Reading a minibinder's interface with a Pseudomonas CENP-V/GFA domain-containing protein

The target, a CENP-V/GFA domain-containing protein from Pseudomonas, or possibly one domain of it: MLKGSCLCGAVTYEVDTSLEKAIHCHCSMCRKAHGAAFATYTTVSKKSFRFTTGEADVAAYRSSPEVVRTFCRRCGSNLQFLRDGRDTLGLALGSLDSALGALPVDEIFTEAQPSWYQAPVRHG

The starting design, a minibinder of 68 residues: GLSPPQRFLRDLYEALPPEQQERFLEDLRELIAAGYSELQIMEALFFYLEDDEIVSFHAAVRERRRLN

Structure prediction before any mutation:
Amino acid sequence: MLKGSCLCGAVTYEVDTSLEKAIHCHCSMCRKAHGAAFATYTTVSKKSFRFTTGEADVAAYRSSPEVVRTFCRRCGSNLQFLRDGRDTLGLALGSLDSALGALPVDEIFTEAQPSWYQAPVRHG
Amino acid sequence: GLSPPQRFLRDLYEALPPEQQERFLEDLRELIAAGYSELQIMEALFFYLEDDEIVSFHAAVRERRRLN
Repeated sequence: MLKGSCLCGAVTYEVDTSLEKAIHCHCSMCRKAHGAAFATYTTVSKKSFRFTTGEADVAAYRSSPEVVRTFCRRCGSNLQFLRDGRDTLGLALGSLDSALGALPVDEIFTEAQPSWYQAPVRHG
Repeated sequence: GLSPPQRFLRDLYEALPPEQQERFLEDLRELIAAGYSELQIMEALFFYLEDDEIVSFHAAVRERRRLN
């Protein structure tokens, strides 16, 4: 059982599955939504996810005809990326509180990286 | 040159089977006519790919560019 929350703590959730990988999405829409060089998310089944507190404070923004992005209305933390008609969701992995081991990371839209972004040099 | 959303849409179109290509162009025309931005169109047309296909798609495009 994995647990997560928004920045202010008003919204909490549980995920009853193991996480297989993370995705860094560098497209400008993800960058704007998360205020970051990229958004990090993982795909989980909708059945594995439930809000535990504060669901009434979850707001939704339809960013395109097929996509809704959810966030905490009080603090702005991103929570979910929802595609209409899918039984999976994208979980904003930065909201996870539970500790994880290392996850494989895939990157998409790296050609859309902002002009100021330079990948950190890895040591090891 | 093409913007990153335009490049995604071209690459996706070229990867689709011919029977899906016509449907894709129809959807694209409808989204443009509705006034959506390129980013919104790109996000909307993700439905042509399942989640695991999105990652594989980007990897294949990256490999093609490396070879060229």

The site is built mostly from the target's strands and loops, with S28 and M29 contributed by a helix. The target offers nonpolar surface at M29, P65, V67, F81, I108 and F109, hydroxyl groups at S28, T43, S63 and S64, positive charge at R69, R83 and R86, and negative charge at D106 and E111.

Every structure and every effect on binding described here is computed by a predictive model, and none is measured in a laboratory. Each step mutates the incumbent, meaning the best binder so far, and is judged against it. The first incumbent is the starting design, which cannot be placed on the target with confidence.

1. Suppose the incumbent acquires E43→F and F47→V: which way does binding move? Downward, the prediction says. Both positions lie in the binder's third helix, where one mutation trades an acid for an aromatic ring and the other trades a ring for a small branched side chain. Neither design has a reliable placement, so contacts cannot explain the loss, and we cannot divide it between the mutations. The starting design stays.

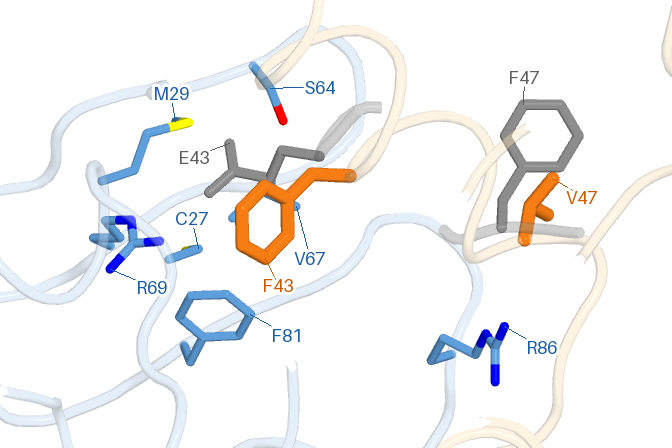
E43→F and F47→V with target residues including M29, R69, F81 and R86; in close-ups the old side chain is gray, the new one orange and the target's residues blue. Only one of the repeated predictions is pictured each time, with dashes for its possible hydrogen bonds; the description keeps to bonds found in a majority of the models.

2. F8→P: keep or toss, as far as binding goes? Either, since predicted binding is about the same, and the incumbent stays as it is. The proline, in the binder's first helix, makes no consistent contact with the target. Proline usually strains a helix, but a tie with a design that has no settled placement says little about what this position can contribute.

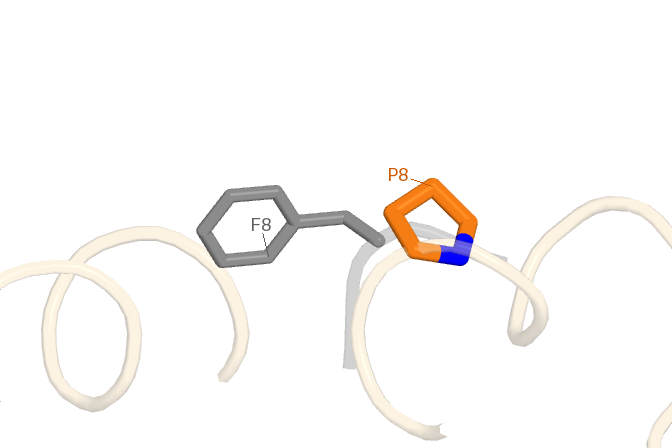
F8→P, with the old binder laid onto the new pose and no target residue near enough to draw.

3. What happens to binding in the variant with Q40→T and E43→V? It is predicted to go down, and the pair is dropped. Both mutations put short, β-branched side chains into the third helix in place of long polar ones. That could cost reach as well as helical stability, but the binder's position is uncertain before and after, so this is only an inference from general chemistry.

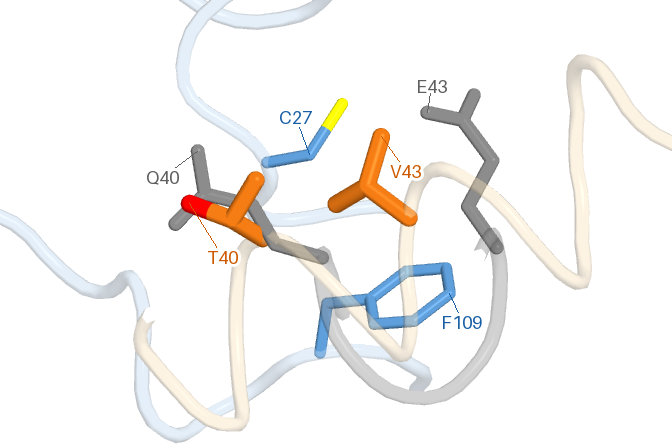
Q40→T and E43→V near target C27 and F109, with the old binder laid onto the new pose.

4. Would you expect E43→F alone to loosen the binder's hold on the target? Yes, the modelled hold loosens. This separates out one mutation from step 1 and shows that it is unfavorable without any change at binder position 47. There is still no trustworthy interface to inspect, and the incumbent keeps its glutamate.

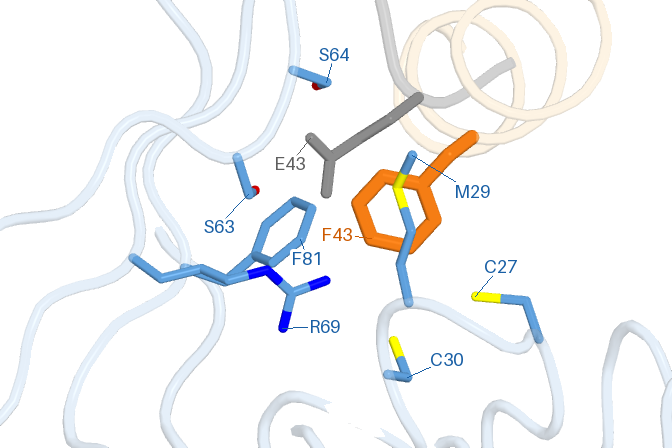
E43→F among target residues including M29, S63, S64, R69 and F81.

5. If the incumbent takes on R62→P, in which direction does binding go? Most likely downward, according to the model, so the arginine stays. Position 62 is in the binder's fourth helix. Proline lacks the amide hydrogen that a helical hydrogen bond needs, so a distorted helix is a plausible cause, though neither design docks clearly enough for contacts to confirm it.

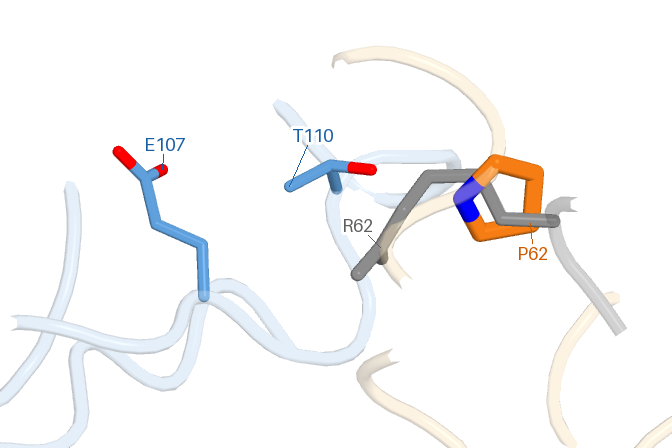
R62→P with target E107 and T110.

6. E43→Q: should we keep it or toss it? Toss it; computed binding worsens. Glutamine has nearly the size and shape of glutamate but no charge. We again have no dependable contacts, yet every replacement so far at this third-helix position removes the negative charge and appears in a poorer design, which suggests that the charge matters.

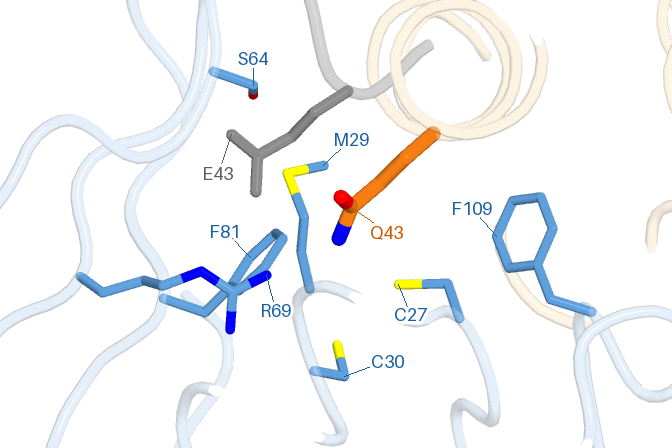
E43→Q with target residues including M29, S64, R69, F81 and F109.

7. What becomes of binding in the L39→F variant? It likely stays put, by the model's reckoning, and the incumbent is unchanged. One nonpolar side chain in the third helix gives way to a larger, aromatic one. The binder still finds no convincing seat on the target, and the added bulk brings no evident benefit.

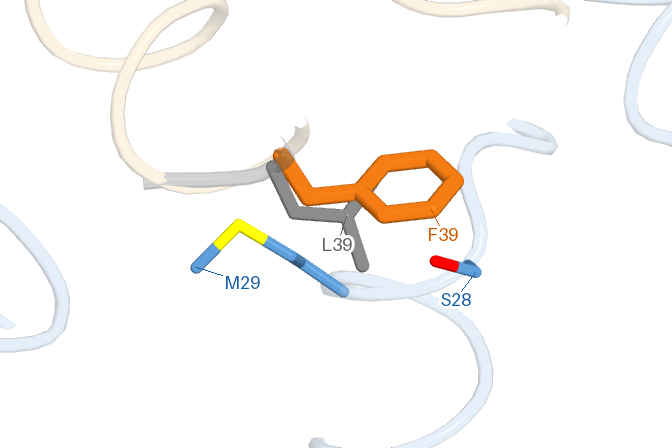
L39→F beside target S28 and M29.

8. Would you expect F47→G to loosen the hold? No, it is predicted to tighten it, and this variant becomes the incumbent. The binder now has a confident placement, in which the backbone of its G47, in the third helix, hydrogen bonds to target R86. Glycine is ordinarily a poor helix former, so why might it help? A reasonable inference is that the phenylalanine ring obstructs a close approach, and removing it lets the backbone reach the arginine. The valine of step 1 is no fair test of that idea, because it comes with the unfavorable E43→F.

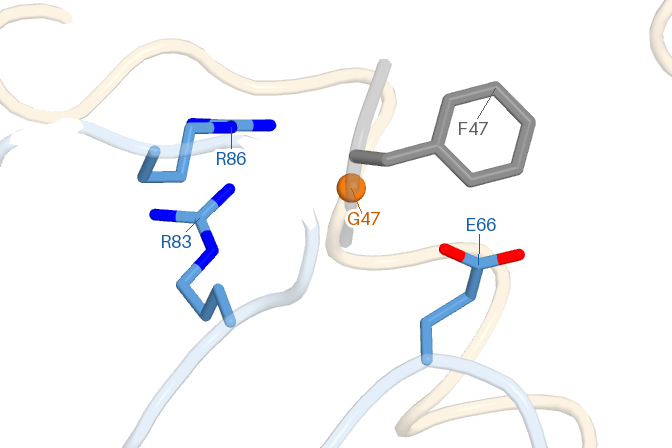
F47→G with target E66, R83 and R86.

9. Imagine the new incumbent acquiring A44→Y: where does binding head? Sharply downward, in the prediction. Binder A44, in the third helix, rests against target P65 and E66, and with tyrosine there the complex loses its well-defined arrangement. The helix probably lies so near the target that a methyl group fits and a phenol ring does not. Alanine is retained.

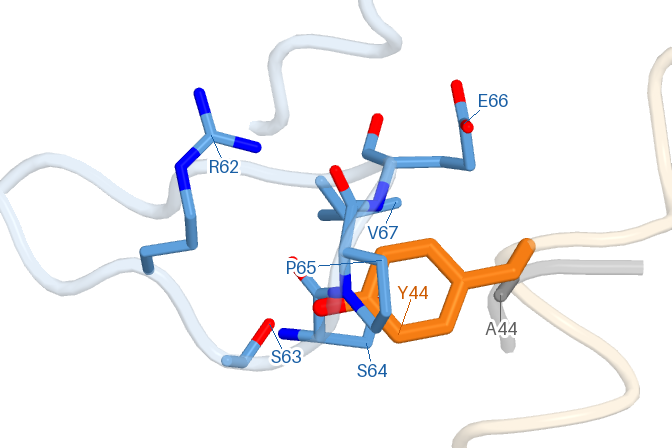
A44→Y laid onto the earlier design's pose, with the target stretch from R62 to V67.

10. F8→A: keep or toss? Toss; predicted binding weakens. In the incumbent, binder F8 lies against target F109, and cutting it back to alanine leaves the placement uncertain. The contact between the aromatic side chains seems to help anchor the first helix. Proline's harmlessness in step 2 fits this reading, since the incumbent in that step has no established contact to lose.

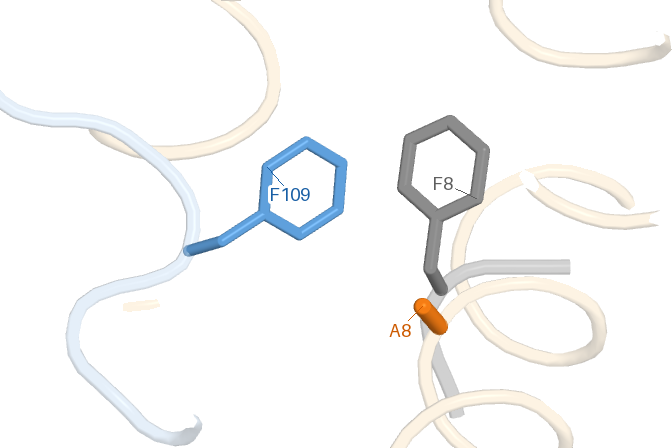
F8→A next to target F109.

11. What happens to binding when P4→L and L39→V arrive together? It is expected to go up, and both pass into the incumbent. In the first helix, binder P4 touches target A112, whereas L4 leans on target E111. In the third, binder L39 only grazes target S28 and M29, whereas V39 settles against that methionine. Elsewhere, binder F8 gains contact with target E111, and binder D51 swaps a salt bridge with target R83 for a hydrogen bond to target T43. Backbone hydrogen bonding to target R83 shifts from binder F46 and L49 to binder E43. This step alone cannot tell us which mutation earns the gain.

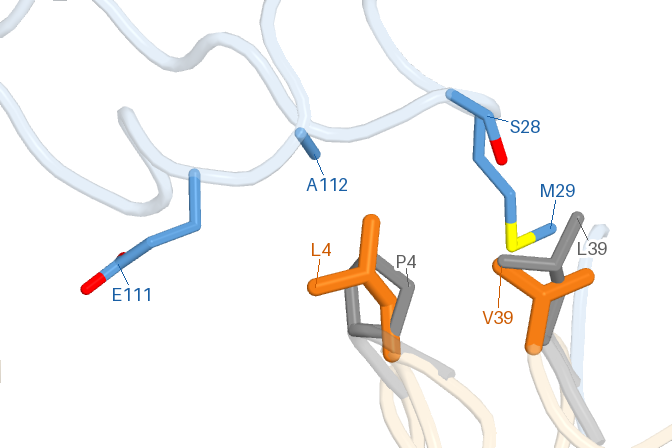
P4→L and L39→V with target S28, M29, E111 and A112.

12. Should L4→P, which restores the proline, loosen the hold? Yes, it loosens in the model, so leucine stays. Binder position 4 returns from target E111 to target A112, and the other gains of step 11 unravel: binder F8 leaves target E111, binder E43 loses its backbone hydrogen bond to target R83, and binder D51 turns from target T43 to T88. Because binder V39 is present on both sides of the comparison, this isolates a benefit from L4. Leucine may seat the first helix in a way that suits the rest of the interface.

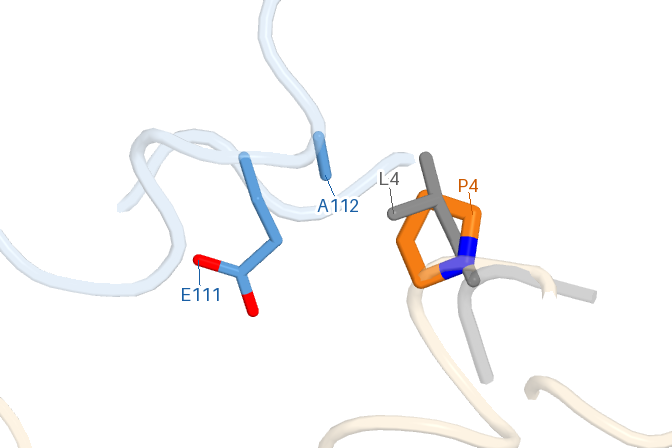
L4→P beside target E111 and A112.

13. Were the incumbent to acquire V39→D, which way would binding move? Upward, the model predicts, and the aspartate is carried forward. Binder D39 preserves valine's contact with target M29 and adds a hydrogen bond to target S28. Farther off, binder L4 gains contact with target A112 and binder I54 with target F109, while binder D51 stops packing against target T43. The new hydrogen bond is a likely reason for the gain, since the side chains of leucine, phenylalanine and valine have nothing to offer a serine hydroxyl.

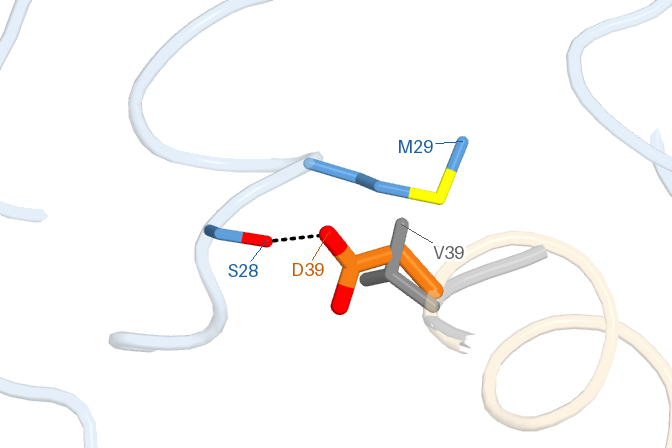
V39→D with target S28 and M29.

14. L31→M: one to keep or one to toss? Keep; computed binding improves, and we have a new incumbent. This second-helix residue touches target P65 both before and after, so its own contacts do not explain the result. Nearby, binder Q40 gains contact with target M29 and binder A44 gains a backbone hydrogen bond to target R83, while binder E43 gives up a hydrogen bond to the backbone of target S64. Perhaps the flexible, unbranched methionine allows the third helix to settle differently.

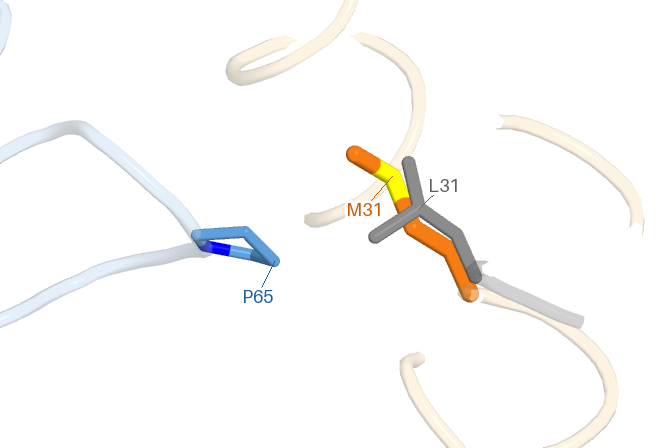
L31→M against target P65.

15. What does binding do in the variant carrying E50→Y and H58→A? It is predicted to fall steeply, and neither mutation is kept. Binder E50, in the loop before the fourth helix, forms a salt bridge with target R86. Binder H58, within that helix, lies against target I108 and F109 and hydrogen bonds to the backbone of the latter. Tyrosine lacks the charge, alanine lacks the ring and its polar nitrogens, and the variant has no reliable placement. Either loss could be responsible, or both.

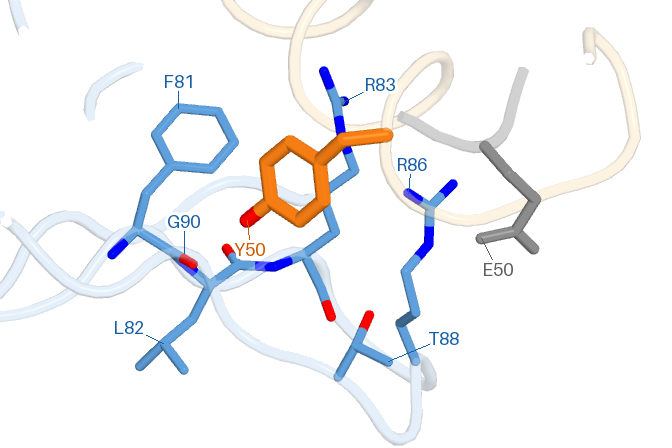
E50→Y laid onto the earlier design's pose, with target residues including F81, R83, R86 and T88.

16. Do you expect F8→Y to loosen the binder's grip? Yes, the predicted grip is looser, and phenylalanine stays. Binder F8 contacts target F109 and A112. Tyrosine holds on to F109 and hydrogen bonds to the backbone of target E111, but no longer touches A112. Although binder A44 and Y48 pick up target E66, binder Q40 loses its packing against target M29 and S64, and binder E43 trades its backbone hydrogen bond to target R83 for a bond to the backbone of target S64. Accommodating the hydroxyl appears to shift the binder at a cost greater than the new bond repays.

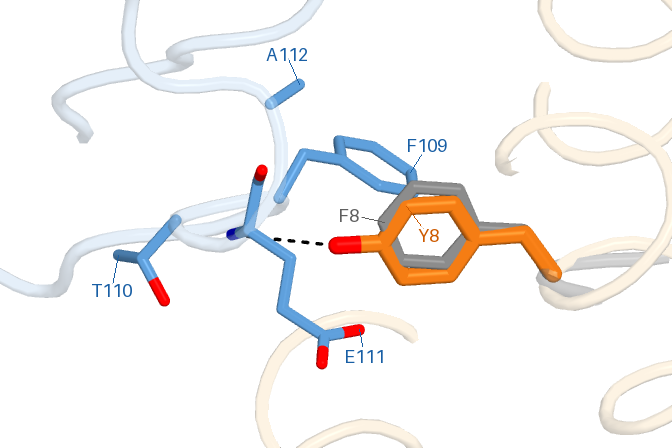
F8→Y with target F109, T110, E111 and A112.

17. Say the incumbent picks up F8→E and Q40→H: in which direction does binding move? Far downward, by prediction, and the pair is discarded. The first mutation puts a charge where a ring meets target F109 and A112, close to the acidic target E111. The second replaces a glutamine that fits against target M29 and S64 and hydrogen bonds to the backbone of target S63. The variant cannot be placed with confidence. Steps 10 and 16 make binder position 8 a suspect, but the histidine's share is unknown.

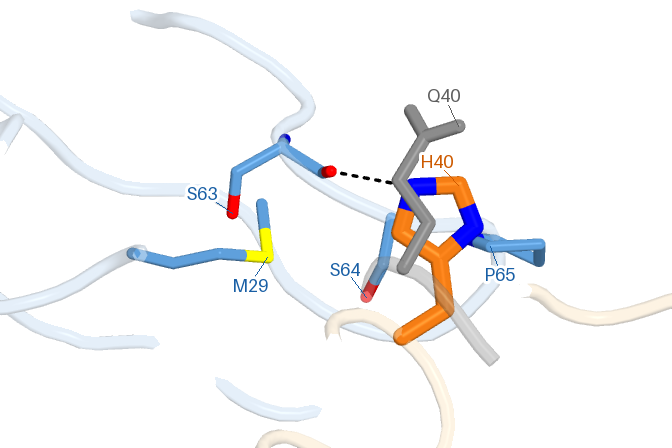
Q40→H with target M29, S63, S64 and P65.

18. E43→Q, now in the present incumbent: keep or toss? Toss; modelled binding worsens greatly. This time we can see what is at stake. Binder E43 nestles against target M29, S64, V67 and F81, hydrogen bonds to target S63 and S64, forms a salt bridge with target R69, and makes a backbone hydrogen bond to target R83. With glutamine, no dependable placement remains. An amide could fill much the same space, so the likeliest explanation is that this pocket needs a carboxylate to pair with its arginine. That also fits the losses in steps 1, 3, 4 and 6.

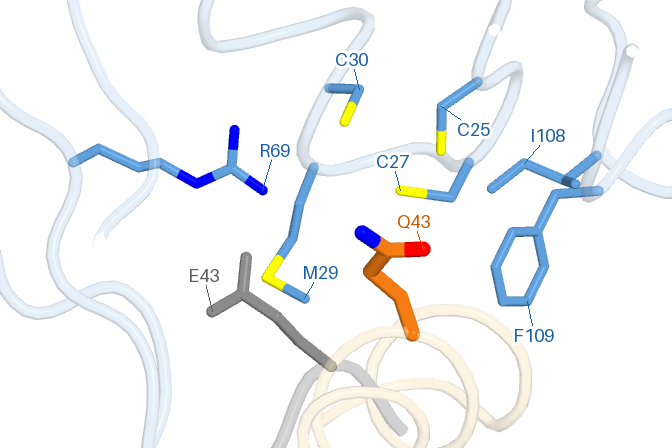
E43→Q among target residues including C27, M29, R69, I108 and F109.

The best design of the series is the incumbent from step 14, which differs from the start by P4→L, L31→M, L39→D and F47→G. Its predicted binding is far better than the starting design's, and its interface is modelled with confidence.

Its sequence: GLSLPQRFLRDLYEALPPEQQERFLEDLREMIAAGYSEDQIMEALFGYLEDDEIVSFHAAVRERRRLN

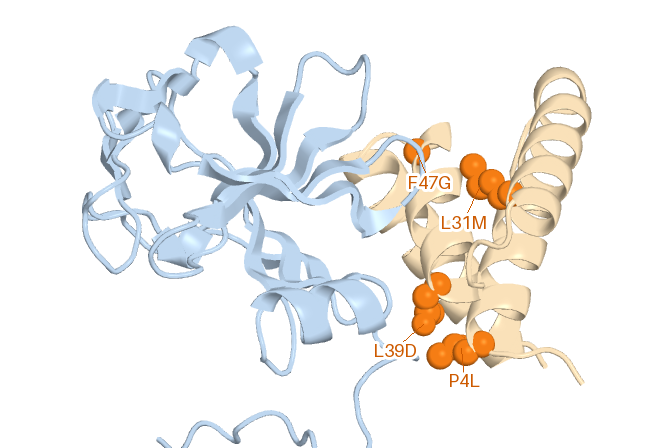
The whole final complex, with the target pale blue, the binder pale orange and the side chains that differ from the start as orange spheres.

So what does this target want from a binder? The predictions favor a third helix centered on glutamate at position 43, facing target R69, S63 and S64. Around it they favor aspartate at binder position 39 for target S28 and M29, and very small residues where the helix comes close: alanine at 44 against target P65, and glycine at 47 by target R86. From the second helix, methionine at binder position 31 is preferred to leucine against target P65.

The other focus is target F109 and its loop, where the predictions favor phenylalanine at binder position 8 and leucine at 4. Binder M42, F46, I54 and H58 also gather around target F109, while binder R7 and R65 pair with target E111. Elsewhere, binder E50 pairs with target R86, and binder Q40 reaches the backbone of target S63. These supporting residues look worth preserving, though none is tested on its own.

The predictions disfavor removing the charge at binder position 43, placing large rings at 44 or 47, shrinking F8 or making it more polar once the binder is seated, and putting proline at 4 or 62. They favor a new hydrogen bond when the surrounding packing largely survives, so judge each mutation by what happens across the whole interface.